The target is a HicB-like antitoxin of toxin-antitoxin system domain-containing protein from Candidatus Brocadiales.

Target sequence: MDVQIEPKMAITGFLDLPEIEKIRLDFLITYESNEFYIRCLDFGIMSCGKNINECKVNIQEAILIYLEDLPEGHSLFNPSPSKYWQIFSELRCQSEQKDGREISFKERKAIEAVLQRKDGVVLQYA

Starting nanobody, numbered sequentially along the chain: QVQLVESGGGLVQAGGSLRLSCAASGFTSRIYVMAWYRQAPGKEREWVAAIASIRDLTRYADSVKGRFTISRDNAKNTVYLQMNSLKPEDTAVYYCNVRRLGLSSSGPRYWGQGTQVTVSA

Folding the sequences together gives this model.
């Protein structure tokens, strides 16, 4: 039985390797079965939490564990299934379409109401 | 509690080689970047080379590319800098540091006390 996945947020973050490079990581936050889930799409790992901020904290720990357990010679990247990348892309596209209109939404009431539904917020290239 | 100890410095003639070591203790993270910096008298400290604990990703300053090789021994939390074809301008105190990997930002840097490398003409 497929659980209904409610897309919430597409986030870009980075794994910072000082003096070497920053590795871009894409994250998808969804609401599923009364919990928030966060997926690191590049590594194919996930965590959950009671809210979006808890998810952000928990995925950092999951990333560290993933990296510590990564066998020598294996690829750093283990991408999530394409359906999650598609959801991510749709959220990103919706945010880009809303930037012109969302300026008015953000300035009026969208900001405080949208904190639940920052579905269109894209941490573009950050 | 984190301690970094550099070793392997000394006096060498131009064209010669040295191998520096940096041993970390009290640093329990297995996901980090270690880097070498150097500071010549009257100059600012400059970055030389870096290596990440994950997949041994490396990067070098242009001034040392092809002459220096950074490597690490995962089992010992030790990083090495093999310095070949040394020039008098490589004379400096060499420092290592380590930093935990972090999402969006890095943790604090921990520095060693340095080891002197002197390259005579």
């Amino acid at each position: 039985m497929d659980v209904q996945i409610e897309p919430k947020m597409a986030i870009t973050g980075f794994l910072d390797l000082p003096e070497i490079e920053k590795i871009r990581l894409d994250f998808l936050i969804t609401y599923e079965s009364n919990e928030f889930y966060i997926r690191c799409l590049d590594f194919g790992i996930m965590s959950c939490g009671k809210n979006i901020n808890e998810c952000k904290v928990n995925i950092q720990e999951a990333i560290l564990i993933y990296l510590e357990d990564l066998p020598e010679g294996h690829s750093l990247f283990n991408p999530s299934p394409s359906k999650y990348w598609q959801i991510f892309s749709e959220l990103r596209c919706q945010s880009e379409q809303k930037d012109g209109r969302e300026i008015s939404f953000k300035e009026r009431k969208a900001i405080e109401a949208v904190l639940q539904r920052k579905d269109g917020v894209v941490l573009q290239y950050a | 509690q984190v301690q970094l100890v550099e070793s392997g410095g000394g006096l060498v003639q131009a064209g010669g080689s040295l191998r520096l070591s940096c041993a970390a203790s009290g640093f329990t993270s297995r996901i980090y970047v270690m880097a070498w910096y150097r500071q010549a008298p009257g100059k600012e400290r400059e970055w030389v080379a870096a290596i990440a604990s994950i997949r041994d990703l490396t990067r070098y300053a242009d001034s040392v590319k092809g002459r220096f090789t950074i490597s690490r021994d995962n089992a010992k939390n030790t990083v090495y800098l093999q310095m070949n074809s040394l020039k008098p301008e490589d004379t400096a105190v060499y420092y290592c540091n380590v930093r935990r990997l972090g999402l969006s930002s890095s943790g604090p840097r921990y520095w060693g006390q340095g080891t002197q490398v002197t390259v005579s003409a």

All structures and binding outcomes here are computed predictions, not measurements.

The first round makes the substitution L57S in the nanobody's CDR2, which is predicted to impair binding severely. L57 lies in light contact with target L17, I20 and E21, and with serine there the model finds no reliable binding arrangement. A small polar side chain probably leaves the target's hydrophobic L17 and I20 poorly covered. The starting design remains the incumbent.

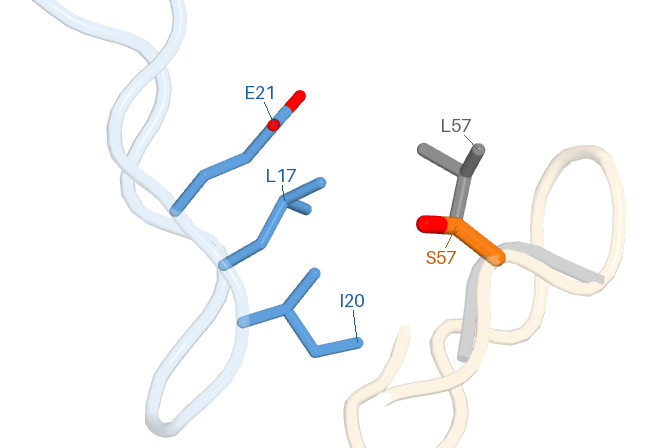
L57S overlaid on the starting pose near target L17, I20 and E21, with the old side chain gray, the new one orange and target residues blue. Here and below, any dashes link polar atoms that lie close in one sampled model; the text counts only contacts that most of the models share.

Next comes I31L in CDR1, and the modelled interface improves. Both side chains rest against L64, L67 and E68 on a target helix, so the contacts alone do not explain the gain. Leucine branches farther from the backbone than isoleucine and may fit this surface more comfortably. The variant becomes the incumbent.

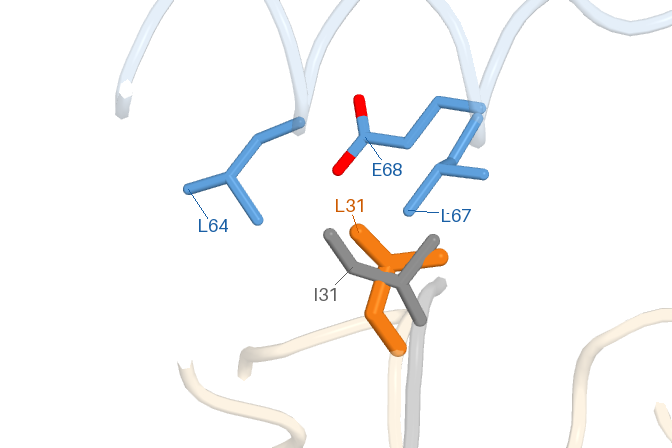
I31L beside target L64, L67 and E68.

Pairing L31D with R99I in CDR3 brings a large predicted loss. In the incumbent, L31 covers the target helix and R99 leans on target P18; the variant has no dependable pose. Aspartate would put a negative charge beside the helix's leucines and acidic E68, a plausible cause, although R99I may also contribute. Neither is kept.

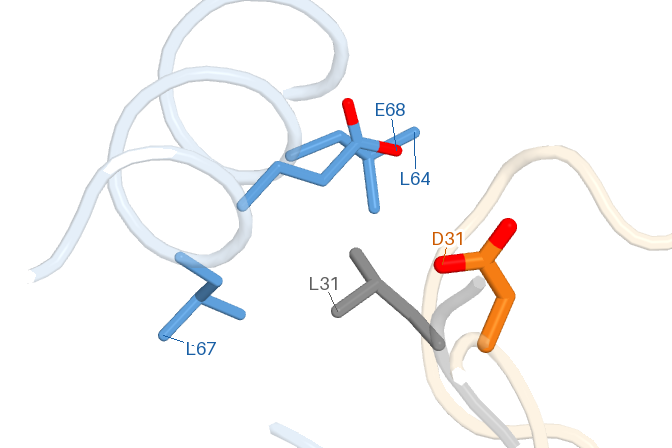
L31D overlaid on the incumbent's pose, with target L64, L67 and E68.

With R30Q in CDR1 and R59V in CDR2, the modelled interface deteriorates sharply, and the nanobody cannot be placed with confidence. R30 only grazes target E68, whereas R59 hydrogen-bonds to the backbone of target E19 and lies against I20. Valine's side chain cannot make that bond, and the pair also removes positive charge facing an acidic surface. Their effects cannot be separated, and both are dropped.

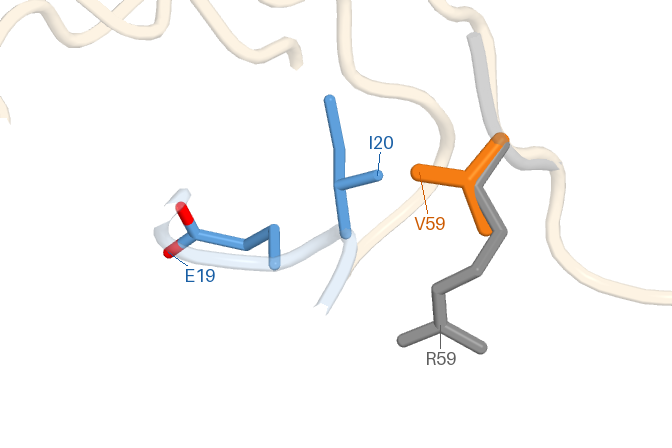
R59V overlaid on the incumbent's pose, with target E19 and I20.

The round combining R30N and V33T, both in CDR1, is predicted to impair binding greatly. Besides giving up R30's slight contact with target E68, it alters a valine nestled against target L17, P18 and I20. Threonine has nearly the same shape but brings a hydroxyl into that nonpolar patch, which may be costly. No reliable pose emerges to show which substitution is responsible, and the incumbent stands.

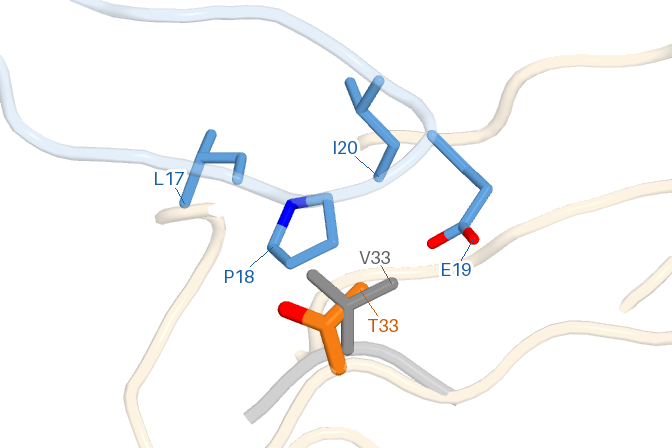
V33T overlaid on the incumbent's pose, with target L17, P18, E19 and I20.

L103F in CDR3 leaves predicted binding essentially unchanged. The leucine contacts target Q60, while the phenylalanine also reaches L15, I63, L64, V121 and L123. There is evidently room for a ring in the model, but a wider contact area does not by itself yield a gain. The substitution is not adopted in this round.

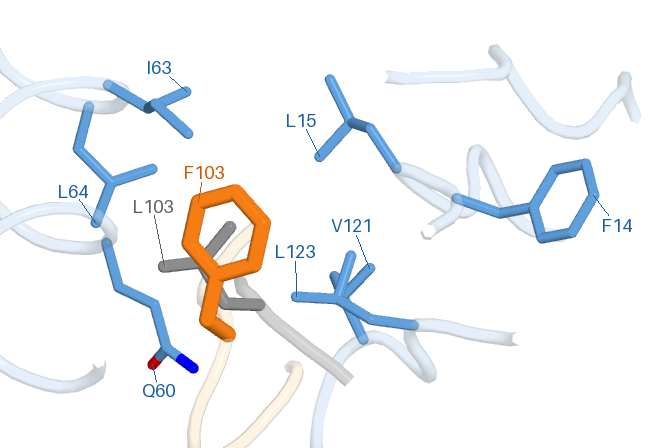
L103F among target F14, L15, Q60, I63, L64, V121 and L123.

When L103F is accompanied by L101I, also in CDR3, the modelled interface improves. L101 only skims target D16, L17 and P18, whereas I101 settles against L15 and L17 on the target strand. F103 again extends beyond Q60, to target L15, I63 and L64. Since L103F alone was neutral, the gain appears to need isoleucine, either for its own fit or in cooperation with the ring. Both enter the incumbent.

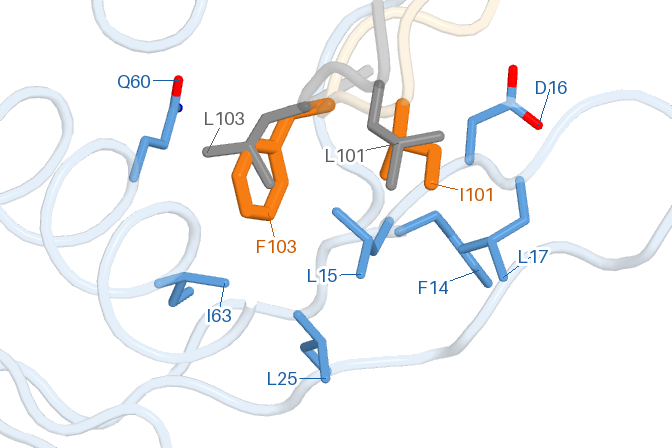
L101I and L103F with target F14, L15, D16, L17, L25, Q60 and I63.

A large predicted loss follows R30H with I101K. The incumbent's R30 makes only marginal contact with target E68, while I101 lies snugly on target L15 and L17. The variant cannot be positioned reliably. Lysine's charge is a poor match for those leucines, though a contribution from the histidine cannot be excluded. The pair is discarded.

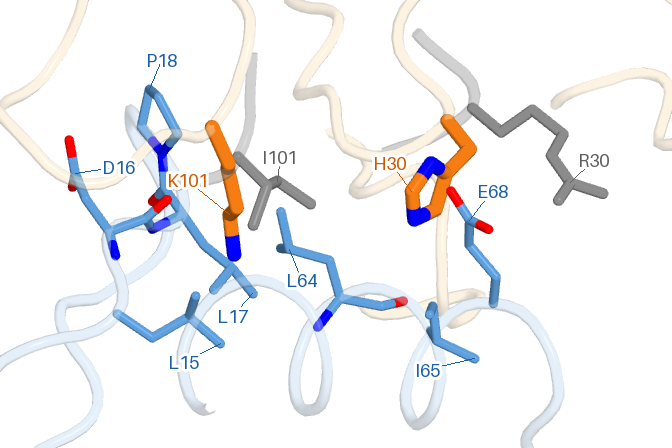
R30H and I101K overlaid on the incumbent's pose, with target L15, D16, L17, P18, L64, I65 and E68.

The next round joins L57W to S105Y in CDR3, and the modelled interface deteriorates badly, leaving no trustworthy pose. L57 lightly touches target L17 and I20, and S105 has no consistent partner. Tryptophan may be too bulky for its site, or tyrosine may disturb the CDR3 loop. The incumbent is retained.

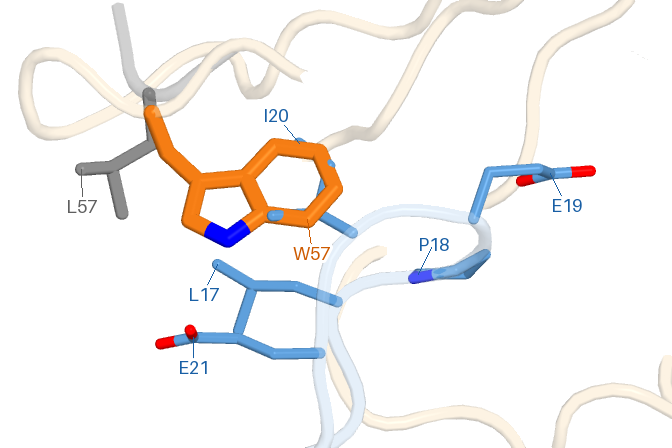
L57W overlaid on the incumbent's pose, with target L17, P18, E19, I20 and E21.

L31K together with S104E in CDR3 is predicted to impair binding heavily, again without a dependable pose. L31 normally covers target L64, L67 and E68, and S104 just brushes target D16. The failure of both charges tried at position 31 suggests a need for hydrophobic contact, but neither was tested alone, and here glutamate could also be repelled by D16. Neither substitution is carried forward.

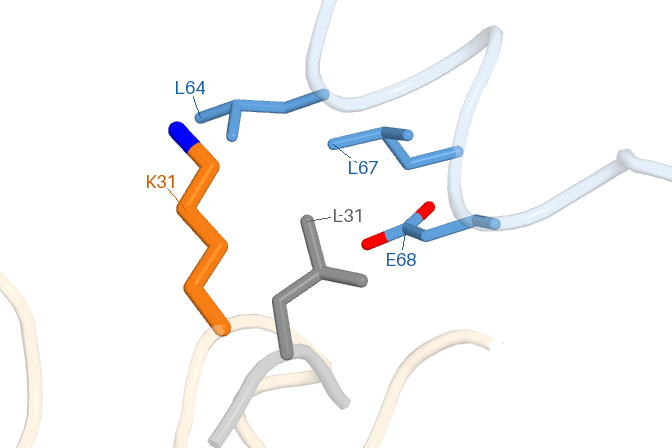
L31K overlaid on the incumbent's pose, with target L64, L67 and E68.

Combining I54V in CDR2 with S104R gives a predicted loss. I54 contacts target L17, whereas the shorter valine contacts target L67 instead. Arginine might seem a natural partner for target D16, which S104 grazes, yet it finds no steady contact. Reduced cover over L17 or an unpaired charge could account for the result, and the incumbent stays.

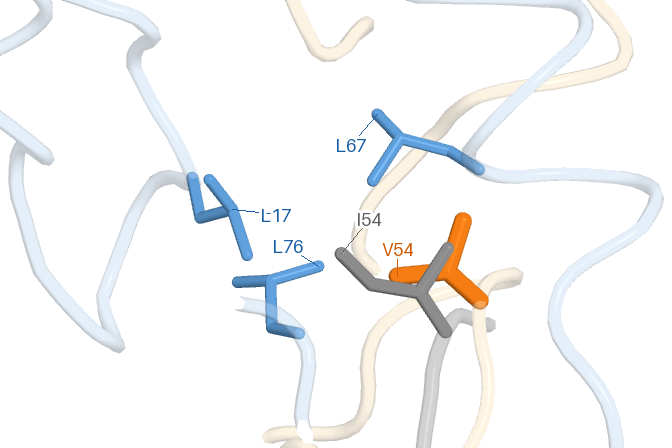
I54V near target L17, L67 and L76.

G102N in CDR3 makes no appreciable difference to the modelled interface. Glycine and asparagine both form a backbone-to-backbone hydrogen bond with target D16, an interaction that needs no particular side chain. Elsewhere, nanobody R30 acquires a salt bridge to target D69, without a net predicted gain. Glycine is kept.

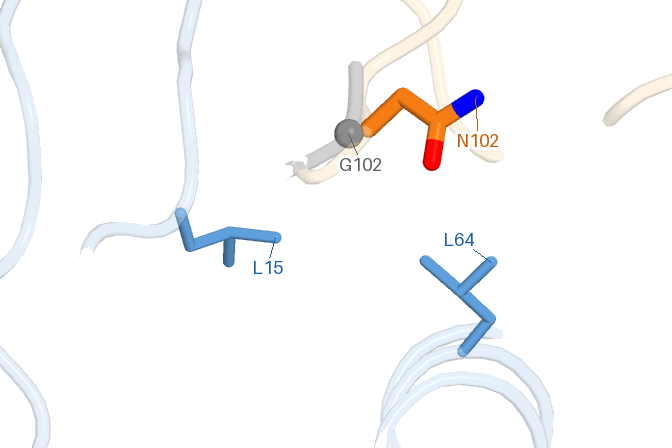
G102N near target L15 and L64.

For A50F in CDR2, the result is a large predicted loss. Alanine's methyl group sits directly against target I20, and with phenylalanine the model no longer settles on a binding arrangement. The ring probably needs more space than this close contact allows, so alanine remains.

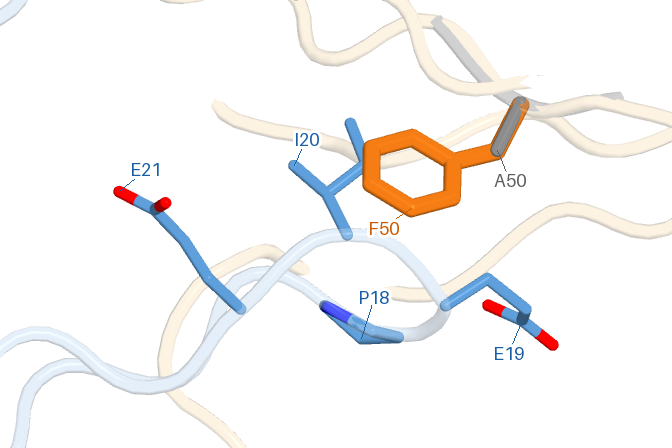
A50F overlaid on the incumbent's pose, with target P18, E19, I20 and E21.

L57W returns, this time with the reversion F103L, and the modelled interface deteriorates steeply. The variant replaces the ring that meets target L15, Q60, I63 and L64, enlarges the residue that skims target L17 and I20, and has no reliable pose. Earlier designs bind in the model with L103, and both variants containing W57 fail, so suspicion falls on tryptophan without proving the case. The incumbent is unchanged.

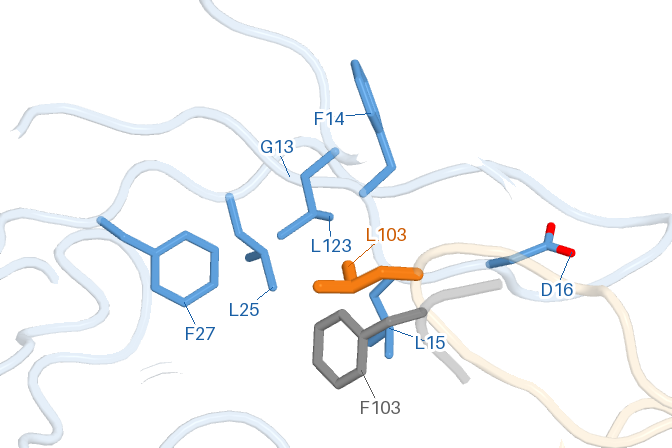
F103L overlaid on the incumbent's pose, with target G13, F14, L15, D16, L25, F27 and L123.

R55G and L57F, both in CDR2, are together predicted to improve binding. R55 rests against target L70 and H74 and hydrogen-bonds to the H74 backbone; glycine gives this up and only brushes target L76. Meanwhile, the light touch of L57 becomes firm contact between F57 and target L17, I20, E21, I23 and L76. Phenylalanine may fill a space that serine leaves empty and tryptophan overfills, and glycine may help the loop adjust. The credit belongs to the pair, which joins the incumbent.

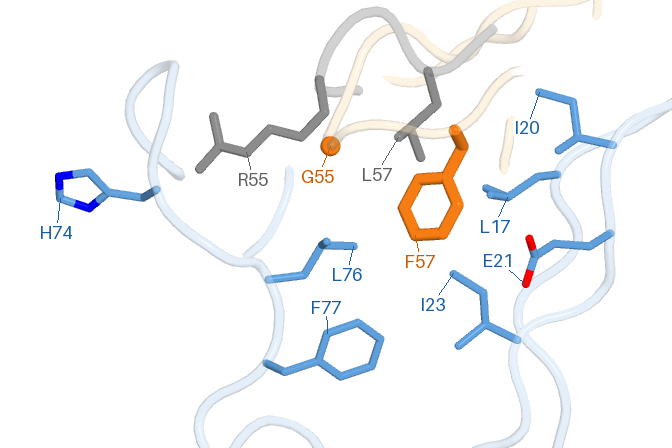
R55G and L57F with target L17, I20, E21, I23, H74, L76 and F77.

V33L in CDR1 produces a large predicted loss. Leucine meets the same target residues as valine, L17, P18 and I20, but nanobody F103 loses a contact with target L25. The extra carbon may shift the nanobody enough to loosen its fit elsewhere. Valine is retained.

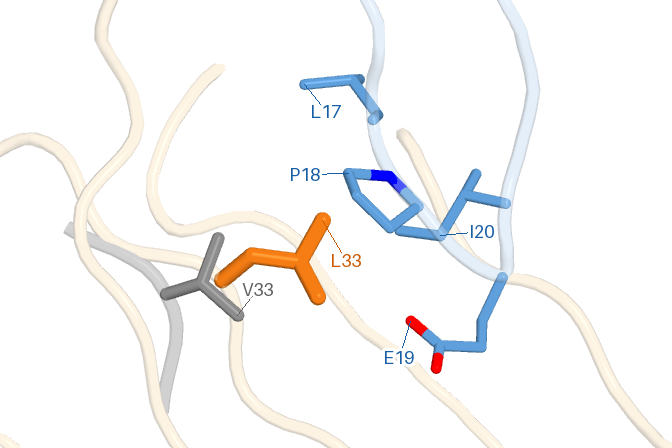
V33L beside target L17, P18, E19 and I20.

The best design overall carries I31L, R55G, L57F, L101I and L103F. It shows a large predicted gain over the start, although its modelled interface is only moderately confident.

Final sequence: QVQLVESGGGLVQAGGSLRLSCAASGFTSRLYVMAWYRQAPGKEREWVAAIASIGDFTRYADSVKGRFTISRDNAKNTVYLQMNSLKPEDTAVYYCNVRRIGFSSSGPRYWGQGTQVTVSA

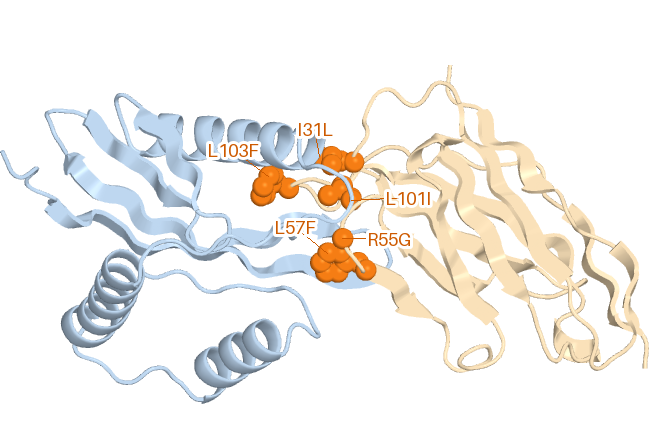
The whole final complex, with the target pale blue, the nanobody pale orange and side chains that differ from the start as orange spheres.

For this target, the predictions favor closely fitted hydrophobic side chains over the strand and loop from F14 to L25 and the neighboring helix. On the nanobody, that means leucine at 31 against the helix, valine at 33 and alanine at 50 against the target's L17 to I20 segment, and isoleucine at 54 near target L67 and L76. They also favor two combinations: F57 with G55, covering the target's I20, I23 and L76, and I101 with F103, spanning the target's strand and helix.

Polar contacts complete the modelled interface. Target E19 receives a hydrogen bond from nanobody Y37, a salt bridge from R109 and a bond to its backbone from R59, with W47 alongside. The backbone at nanobody position 102 pairs with target D16, while nanobody R30 bonds to the backbone of target E68, and framework R72 and N74 engage target E72. None of these contacts is tested by removing it alone.

The predictions argue most directly against enlarging positions 33 and 50 or putting serine at 57. Charges at 31 or 101, tryptophan at 57 and the loss of arginine at 30 or 59 also look unfavorable, though that evidence comes only from paired substitutions.